The site on this bacterial OmpA-like domain-containing protein mixes exposed aromatic rings with histidines and glutamines, largely along β-strands. A binder has to cover the greasy surface without burying polar groups that lack a partner. Here the binder is a nanobody, numbered sequentially along its chain rather than by an antibody scheme.

Target: MNRRVDIFMKTAKSWQEEFALLRQLAIESGLTEDLKWGHPCYTLENGNVFLIHGFKNYCAIAFFKGALMKDLQGILIQQTENVQSGRQIRFTSLAEIKKMKKTIKSYMAEAIAIEKAGLKVEFTKTVELVIPLEVERLLKKVPGLAVAFKKLTPGRKRAYVLHFAAAKQVKTMEARIERCAPLIMKGKGLNEY

Starting nanobody: QVKLEESGGGLVQAGGSLRLSCAASGRIFSDLVFGWFRQTPGKERELVAAIEWDTGRKHYADSVKGRFTISRDNAKSTVYLQMNSLKPEDTAVYYCAALDLGTLHPYWGPGTQVTVSS

All structures and binding outcomes below are computed predictions, and none has been measured.

At the start, nanobody V33, F37, A97 and L99 gather around target W37. In CDR3, L101 lies against target H39, H53 and F55, while L104 covers target A62, F63 and F64. Each mutation is made in the nanobody, on the best design so far, called the incumbent.

## Variant 1: S30W

The predicted call on S30W is that it greatly reduces binding. In CDR1, S30 only grazes target F55. Tryptophan could in principle stack on that ring, but the variant has no reliable docked structure, so the indole may be too bulky here.

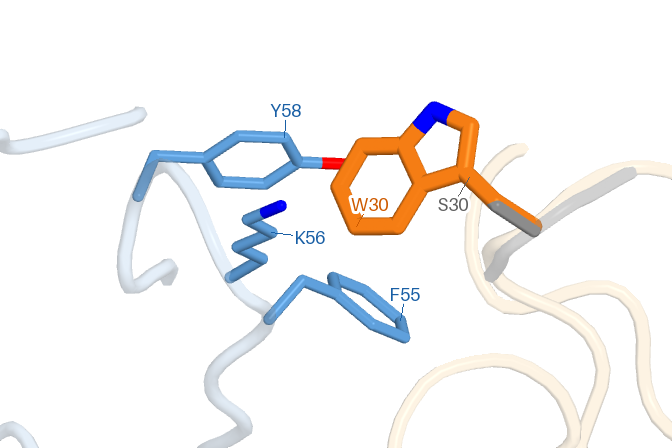
S30W overlaid on the earlier pose near target F55, K56 and Y58, with the old side chain gray, the new one orange and target residues blue. Here and below, any dashes link polar atoms that lie close in one sampled model; the text counts only contacts that most of the models share.

## Variant 2: D31G

The D31G variant should bind about as well as the incumbent. D31, in CDR1, rests against target F55 and hydrogen-bonds to target Q79. Glycine keeps only a faint touch on F55, which suggests that the aspartate's contacts contribute little in this design. D31 stays.

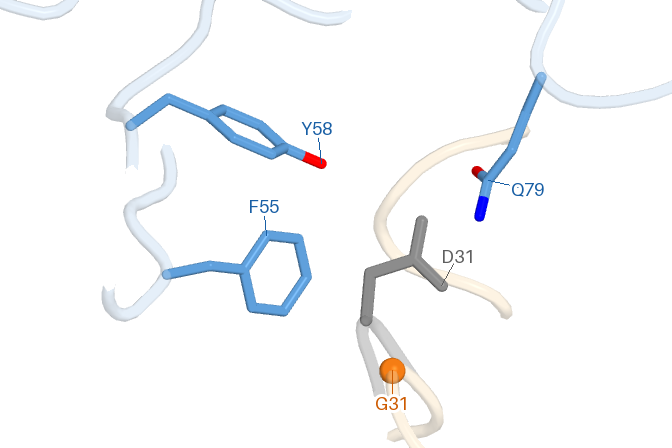
D31G beside target F55, Y58 and Q79.

## Variant 3: G102V

G102V is judged better than the incumbent in predicted binding. G102, in CDR3, merely brushes target Q79, G86 and Q88, whereas valine sits against F55, Q79 and Q88. Hydrogen bonds are lost from nanobody D31 to target Q79 and from the L101 backbone to target H53. Filling the space with a compact hydrophobic group apparently outweighs that loss. G102V becomes the incumbent.

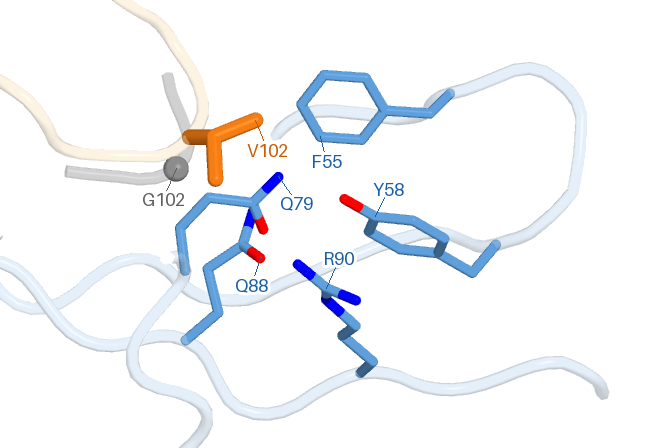
G102V among target F55, Y58, Q79, Q88 and R90.

## Variant 4: L101F

For L101F, the prediction is sharply reduced binding. The leucine nestles among target H39, H53 and F55, and phenylalanine leaves the placement of the nanobody uncertain. Aromatic neighbours might seem to invite another ring, but this spot may suit the shape of a smaller, more flexible side chain.

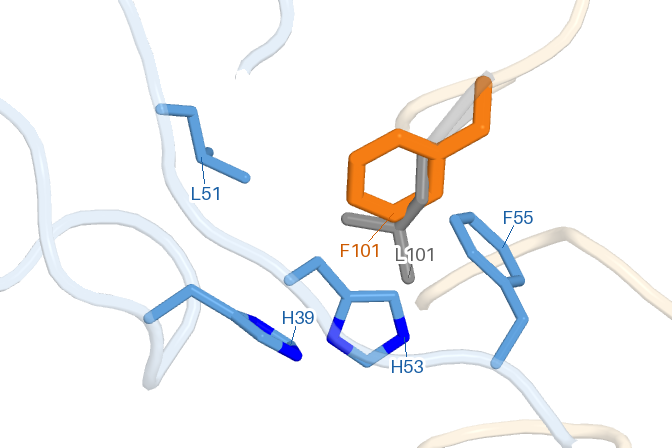
L101F overlaid on the earlier pose near target H39, L51, H53 and F55.

## Variant 5: R57S

R57S should bind the target roughly as tightly as the incumbent. In this design, CDR2 residue R57 just reaches target F8, and serine makes no lasting contact. There seems to be little interaction to lose. R57 is retained.

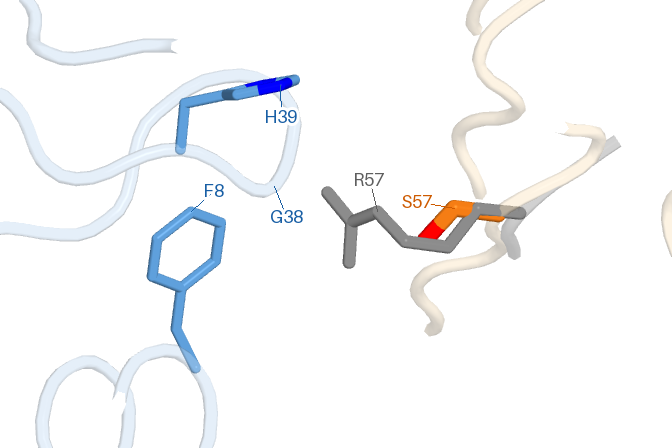
R57S near target F8, G38 and H39.

## Variant 6: R57G/T103G

Computed binding for R57G/T103G is judged far worse than the incumbent's. The pair removes R57's light touch on target F8 and the side chain of CDR3 residue T103, which meets target Q79 and V83. No dependable pose emerges. The tolerance of R57S casts suspicion on T103G, though either glycine could loosen its loop.

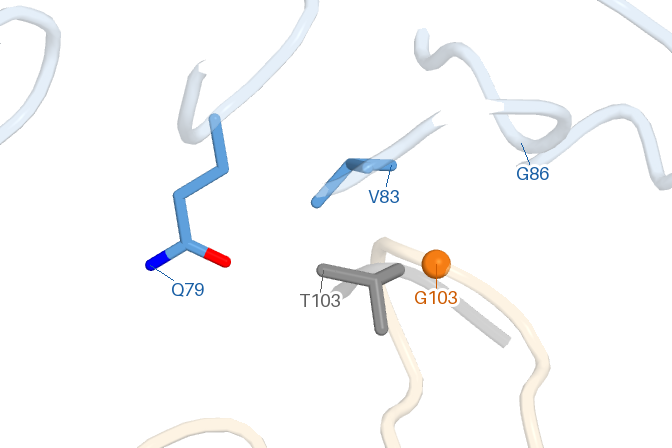
T103G beside target Q79, V83 and G86.

## Variant 7: V33L/L101A

V33L/L101A is predicted to weaken binding greatly. V33, in CDR1, contacts target W37 and H39, next to L101's seat on H39, H53 and F55. The variant cannot be placed with confidence. Leucine may crowd the first spot while alanine leaves a gap in the second, but their effects cannot be separated.

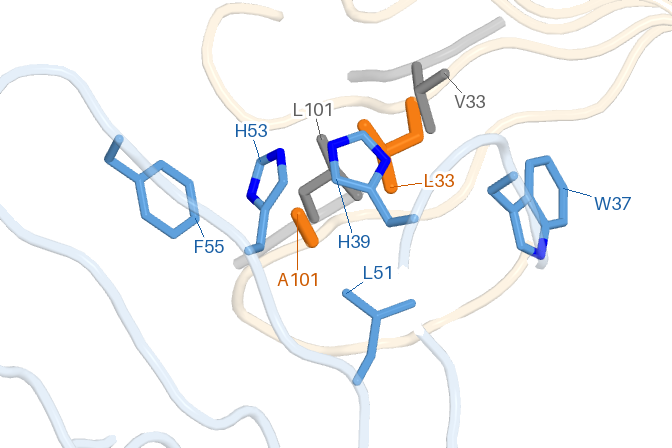
V33L and L101A with target W37, H39, L51, H53 and F55.

## Variant 8: F34R

The F34R variant should bind far less tightly than the incumbent. F34, at the end of CDR1, has only marginal contact with target W37, so its contacts do not explain why arginine gives no trustworthy complex. This position usually points into the nanobody core, where a charge could disturb the fold.

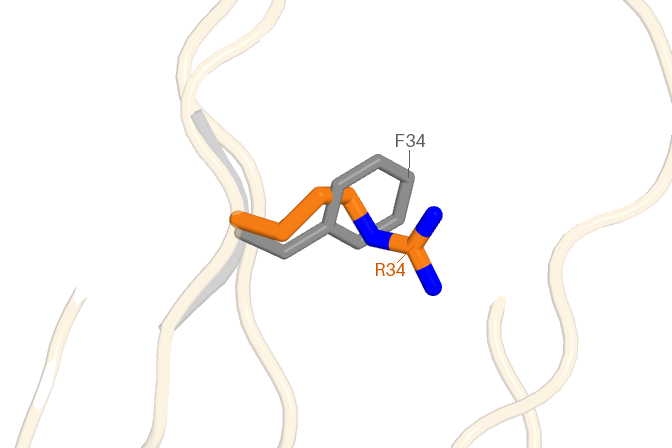
F34R, with no target residue close enough to be drawn.

## Variant 9: G35W/L101R

G35W/L101R is judged much worse in modelled binding. G35, at the base of CDR1, sits just within reach of target W37, where an indole may not fit. Arginine puts a charge where L101 meets target H39, H53 and F55. Either could account for the lack of a settled pose.

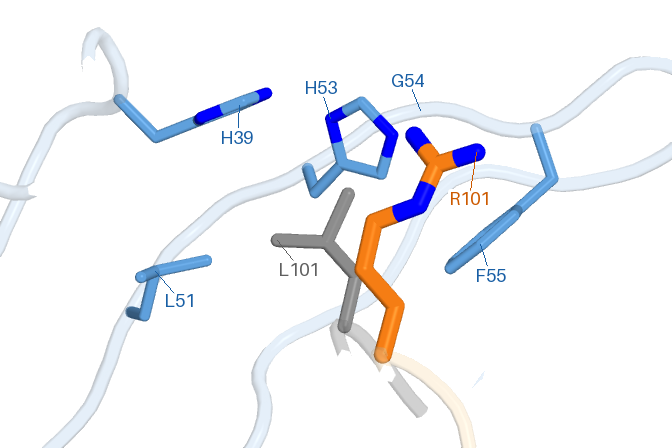
L101R overlaid on the earlier pose near target H39, L51, H53, G54 and F55.

## Variant 10: L99S/L101V

The computed call on L99S/L101V is a large drop in binding. Both mutations shorten CDR3 leucines, L99 against target W37 and L101 against target H39, H53 and F55. The docking becomes unreliable, plausibly because too little hydrophobic surface reaches these rings, though neither change is tested alone.

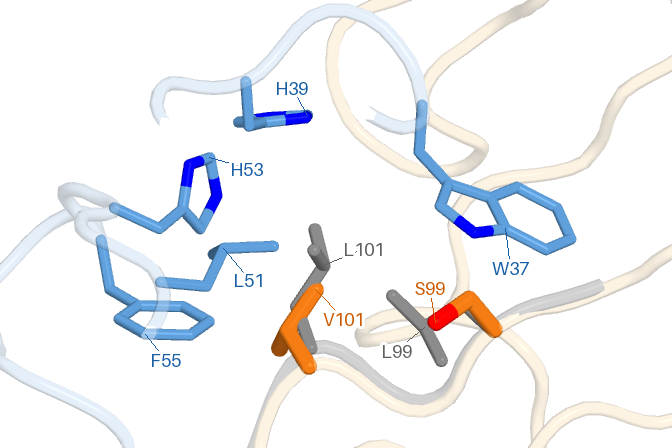
L99S and L101V overlaid on the earlier pose near target W37, H39, L51, H53 and F55.

## Variant 11: T103S

T103S should bind more tightly than the incumbent. Threonine contacts target Q79 and V83, while serine keeps only V83. Elsewhere, nanobody D31 and D100 now hydrogen-bond to Q79, and the L101 backbone regains its bond to target H53. Dropping the methyl group may let the loop settle while still leaving a side chain for V83. The incumbent is now G102V/T103S.

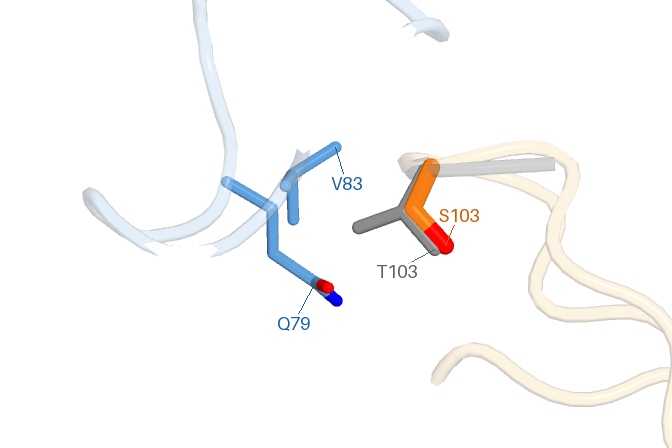
T103S beside target Q79 and V83, with the old binder overlaid on the new pose.

## Variant 12: L99H

Against the incumbent, L99H is judged far worse in predicted binding. Leucine gives target W37 a nonpolar partner, and histidine yields no convincing complex. A rigid, polar ring is probably a poor fit beside that indole.

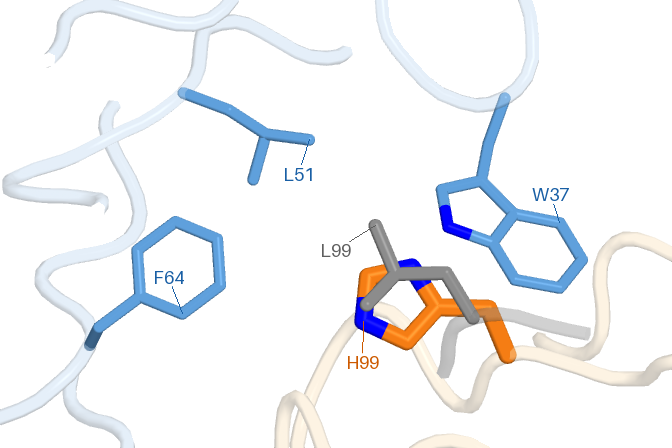
L99H near target W37, L51 and F64.

## Variant 13: R57Y/L99M

The prediction for R57Y/L99M is much weaker binding. In the current incumbent, R57 lies against target F8 and hydrogen-bonds to target H39 and the G38 backbone. Tyrosine keeps only the F8 contact, while methionine meets target W37 as leucine did. The bonds from nanobody D100 to target Q79 and from the L101 backbone to target H53 also disappear. These polar losses may explain the drop, since R57 has more to lose than when serine replaced it, but neither mutation is isolated.

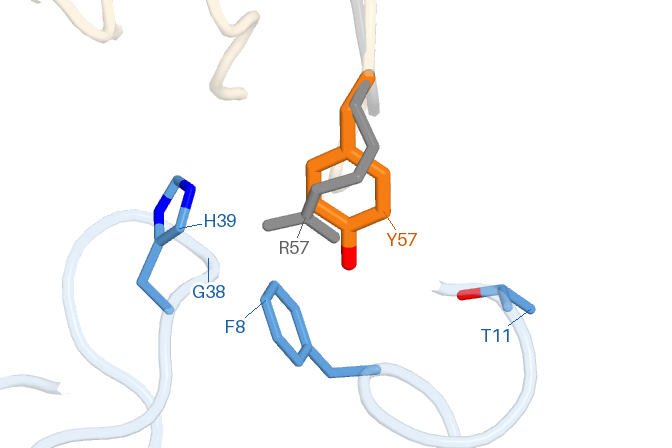
R57Y near target F8, T11, G38 and H39.

## Variant 14: L99W

L99W should bind much less tightly than the incumbent. With tryptophan replacing the leucine against target W37, no credible pose is found. Hydrophobicity alone appears insufficient, as the space around W37 is shared with other nanobody side chains and may not hold a second indole.

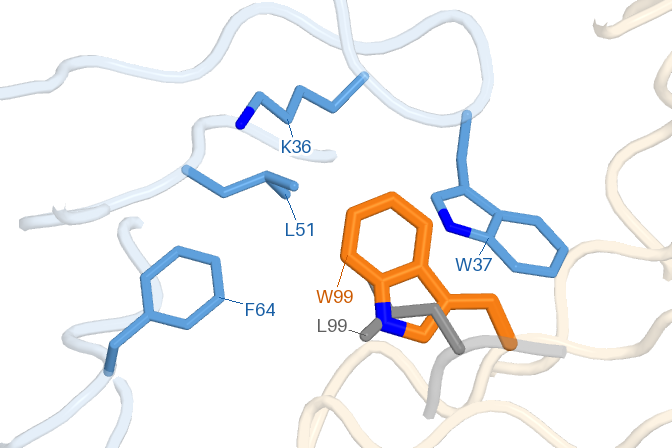
L99W near target K36, W37, L51 and F64.

## Variant 15: E52L/L99M

E52L/L99M is judged far better than the incumbent in computed binding. E52, in CDR2, touches and hydrogen-bonds to target H39, whereas leucine turns to target F55. M99 keeps the W37 contact, and nanobody L101 gains one with target L51. Exchanging a carboxylate for a hydrocarbon probably lowers the cost of burying this aromatic patch. L99M also appears in a much poorer variant, which hints at E52L as the driver, but the gain can be assigned only to the pair. Both are carried forward.

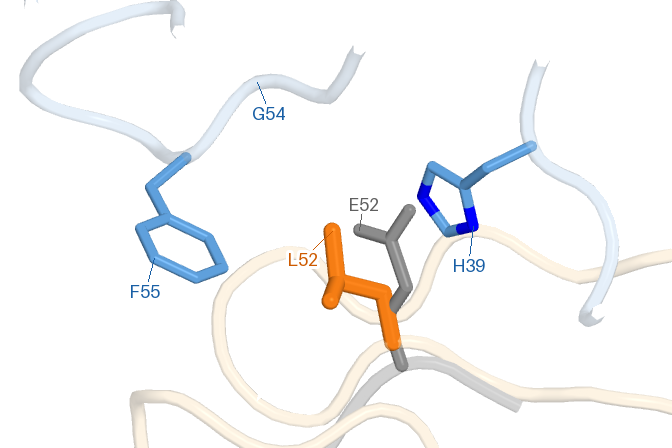
E52L beside target H39, G54 and F55.

## Variant 16: L52I

The predicted call on L52I is reduced binding. Isoleucine keeps leucine's contact with target F55 and adds one with H39, so the contacts alone do not explain the decline. Branching nearer the backbone may fit less comfortably. L52 stays.

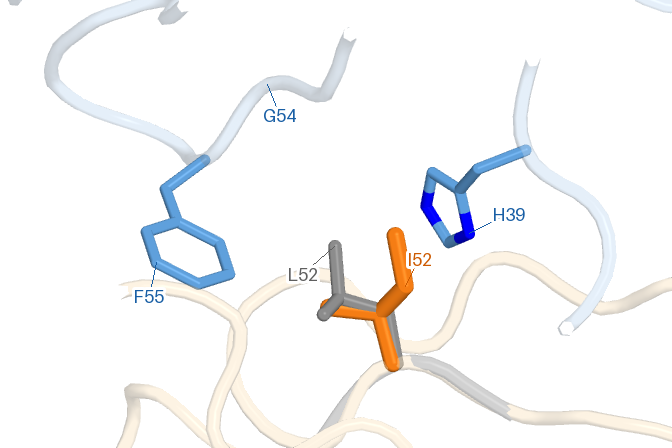
L52I beside target H39, G54 and F55, with the old binder overlaid on the new pose.

## What the target wants

The best design overall is E52L/L99M/G102V/T103S, with a confidently modelled interface and far better predicted binding than the start.

Final nanobody: QVKLEESGGGLVQAGGSLRLSCAASGRIFSDLVFGWFRQTPGKERELVAAILWDTGRKHYADSVKGRFTISRDNAKSTVYLQMNSLKPEDTAVYYCAAMDLVSLHPYWGPGTQVTVSS

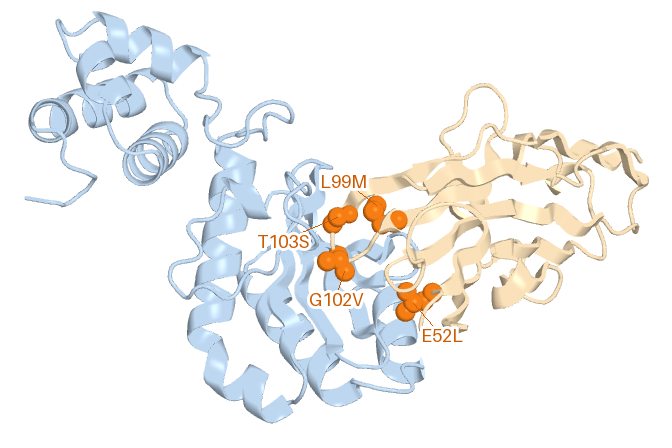
The final complex, with the target pale blue, the nanobody pale orange and side chains that differ from the start as orange spheres.

The predictions favor medium-sized, non-aromatic hydrophobic side chains against this target's rings. Target W37 is enclosed by nanobody V33, F37, L47, A97 and M99, and position 99 accommodates leucine or methionine. Nanobody L101 covers target L51, H53 and F55, and every variant that replaces it fares much worse, although only phenylalanine is tried alone. Leucine is preferred to isoleucine at 52, beside target F55. Valine at 102 fills the space by target Q79 and Q88, and a small serine at 103 suits target V83. Nanobody L104, never varied, covers target A62, F63 and F64.

Polar contacts surround this core. Nanobody R27, D31 and D100 hydrogen-bond to target Q79, R57 to target T11 and the F8 backbone, and the L101 backbone to target H53, while nanobody D62 forms a salt bridge with target R4. Such bonds are not all essential, since D31 can be removed from the starting design with little predicted effect.

The predictions argue against tryptophan at 30 or 99, histidine at 99, phenylalanine at 101 and arginine at 34. Less certainly, because the evidence comes from paired mutations, they also disfavor shortening or charging the central CDR3 hydrophobes, adding bulk at 33 or 35, glycine at 103 and tyrosine at 57.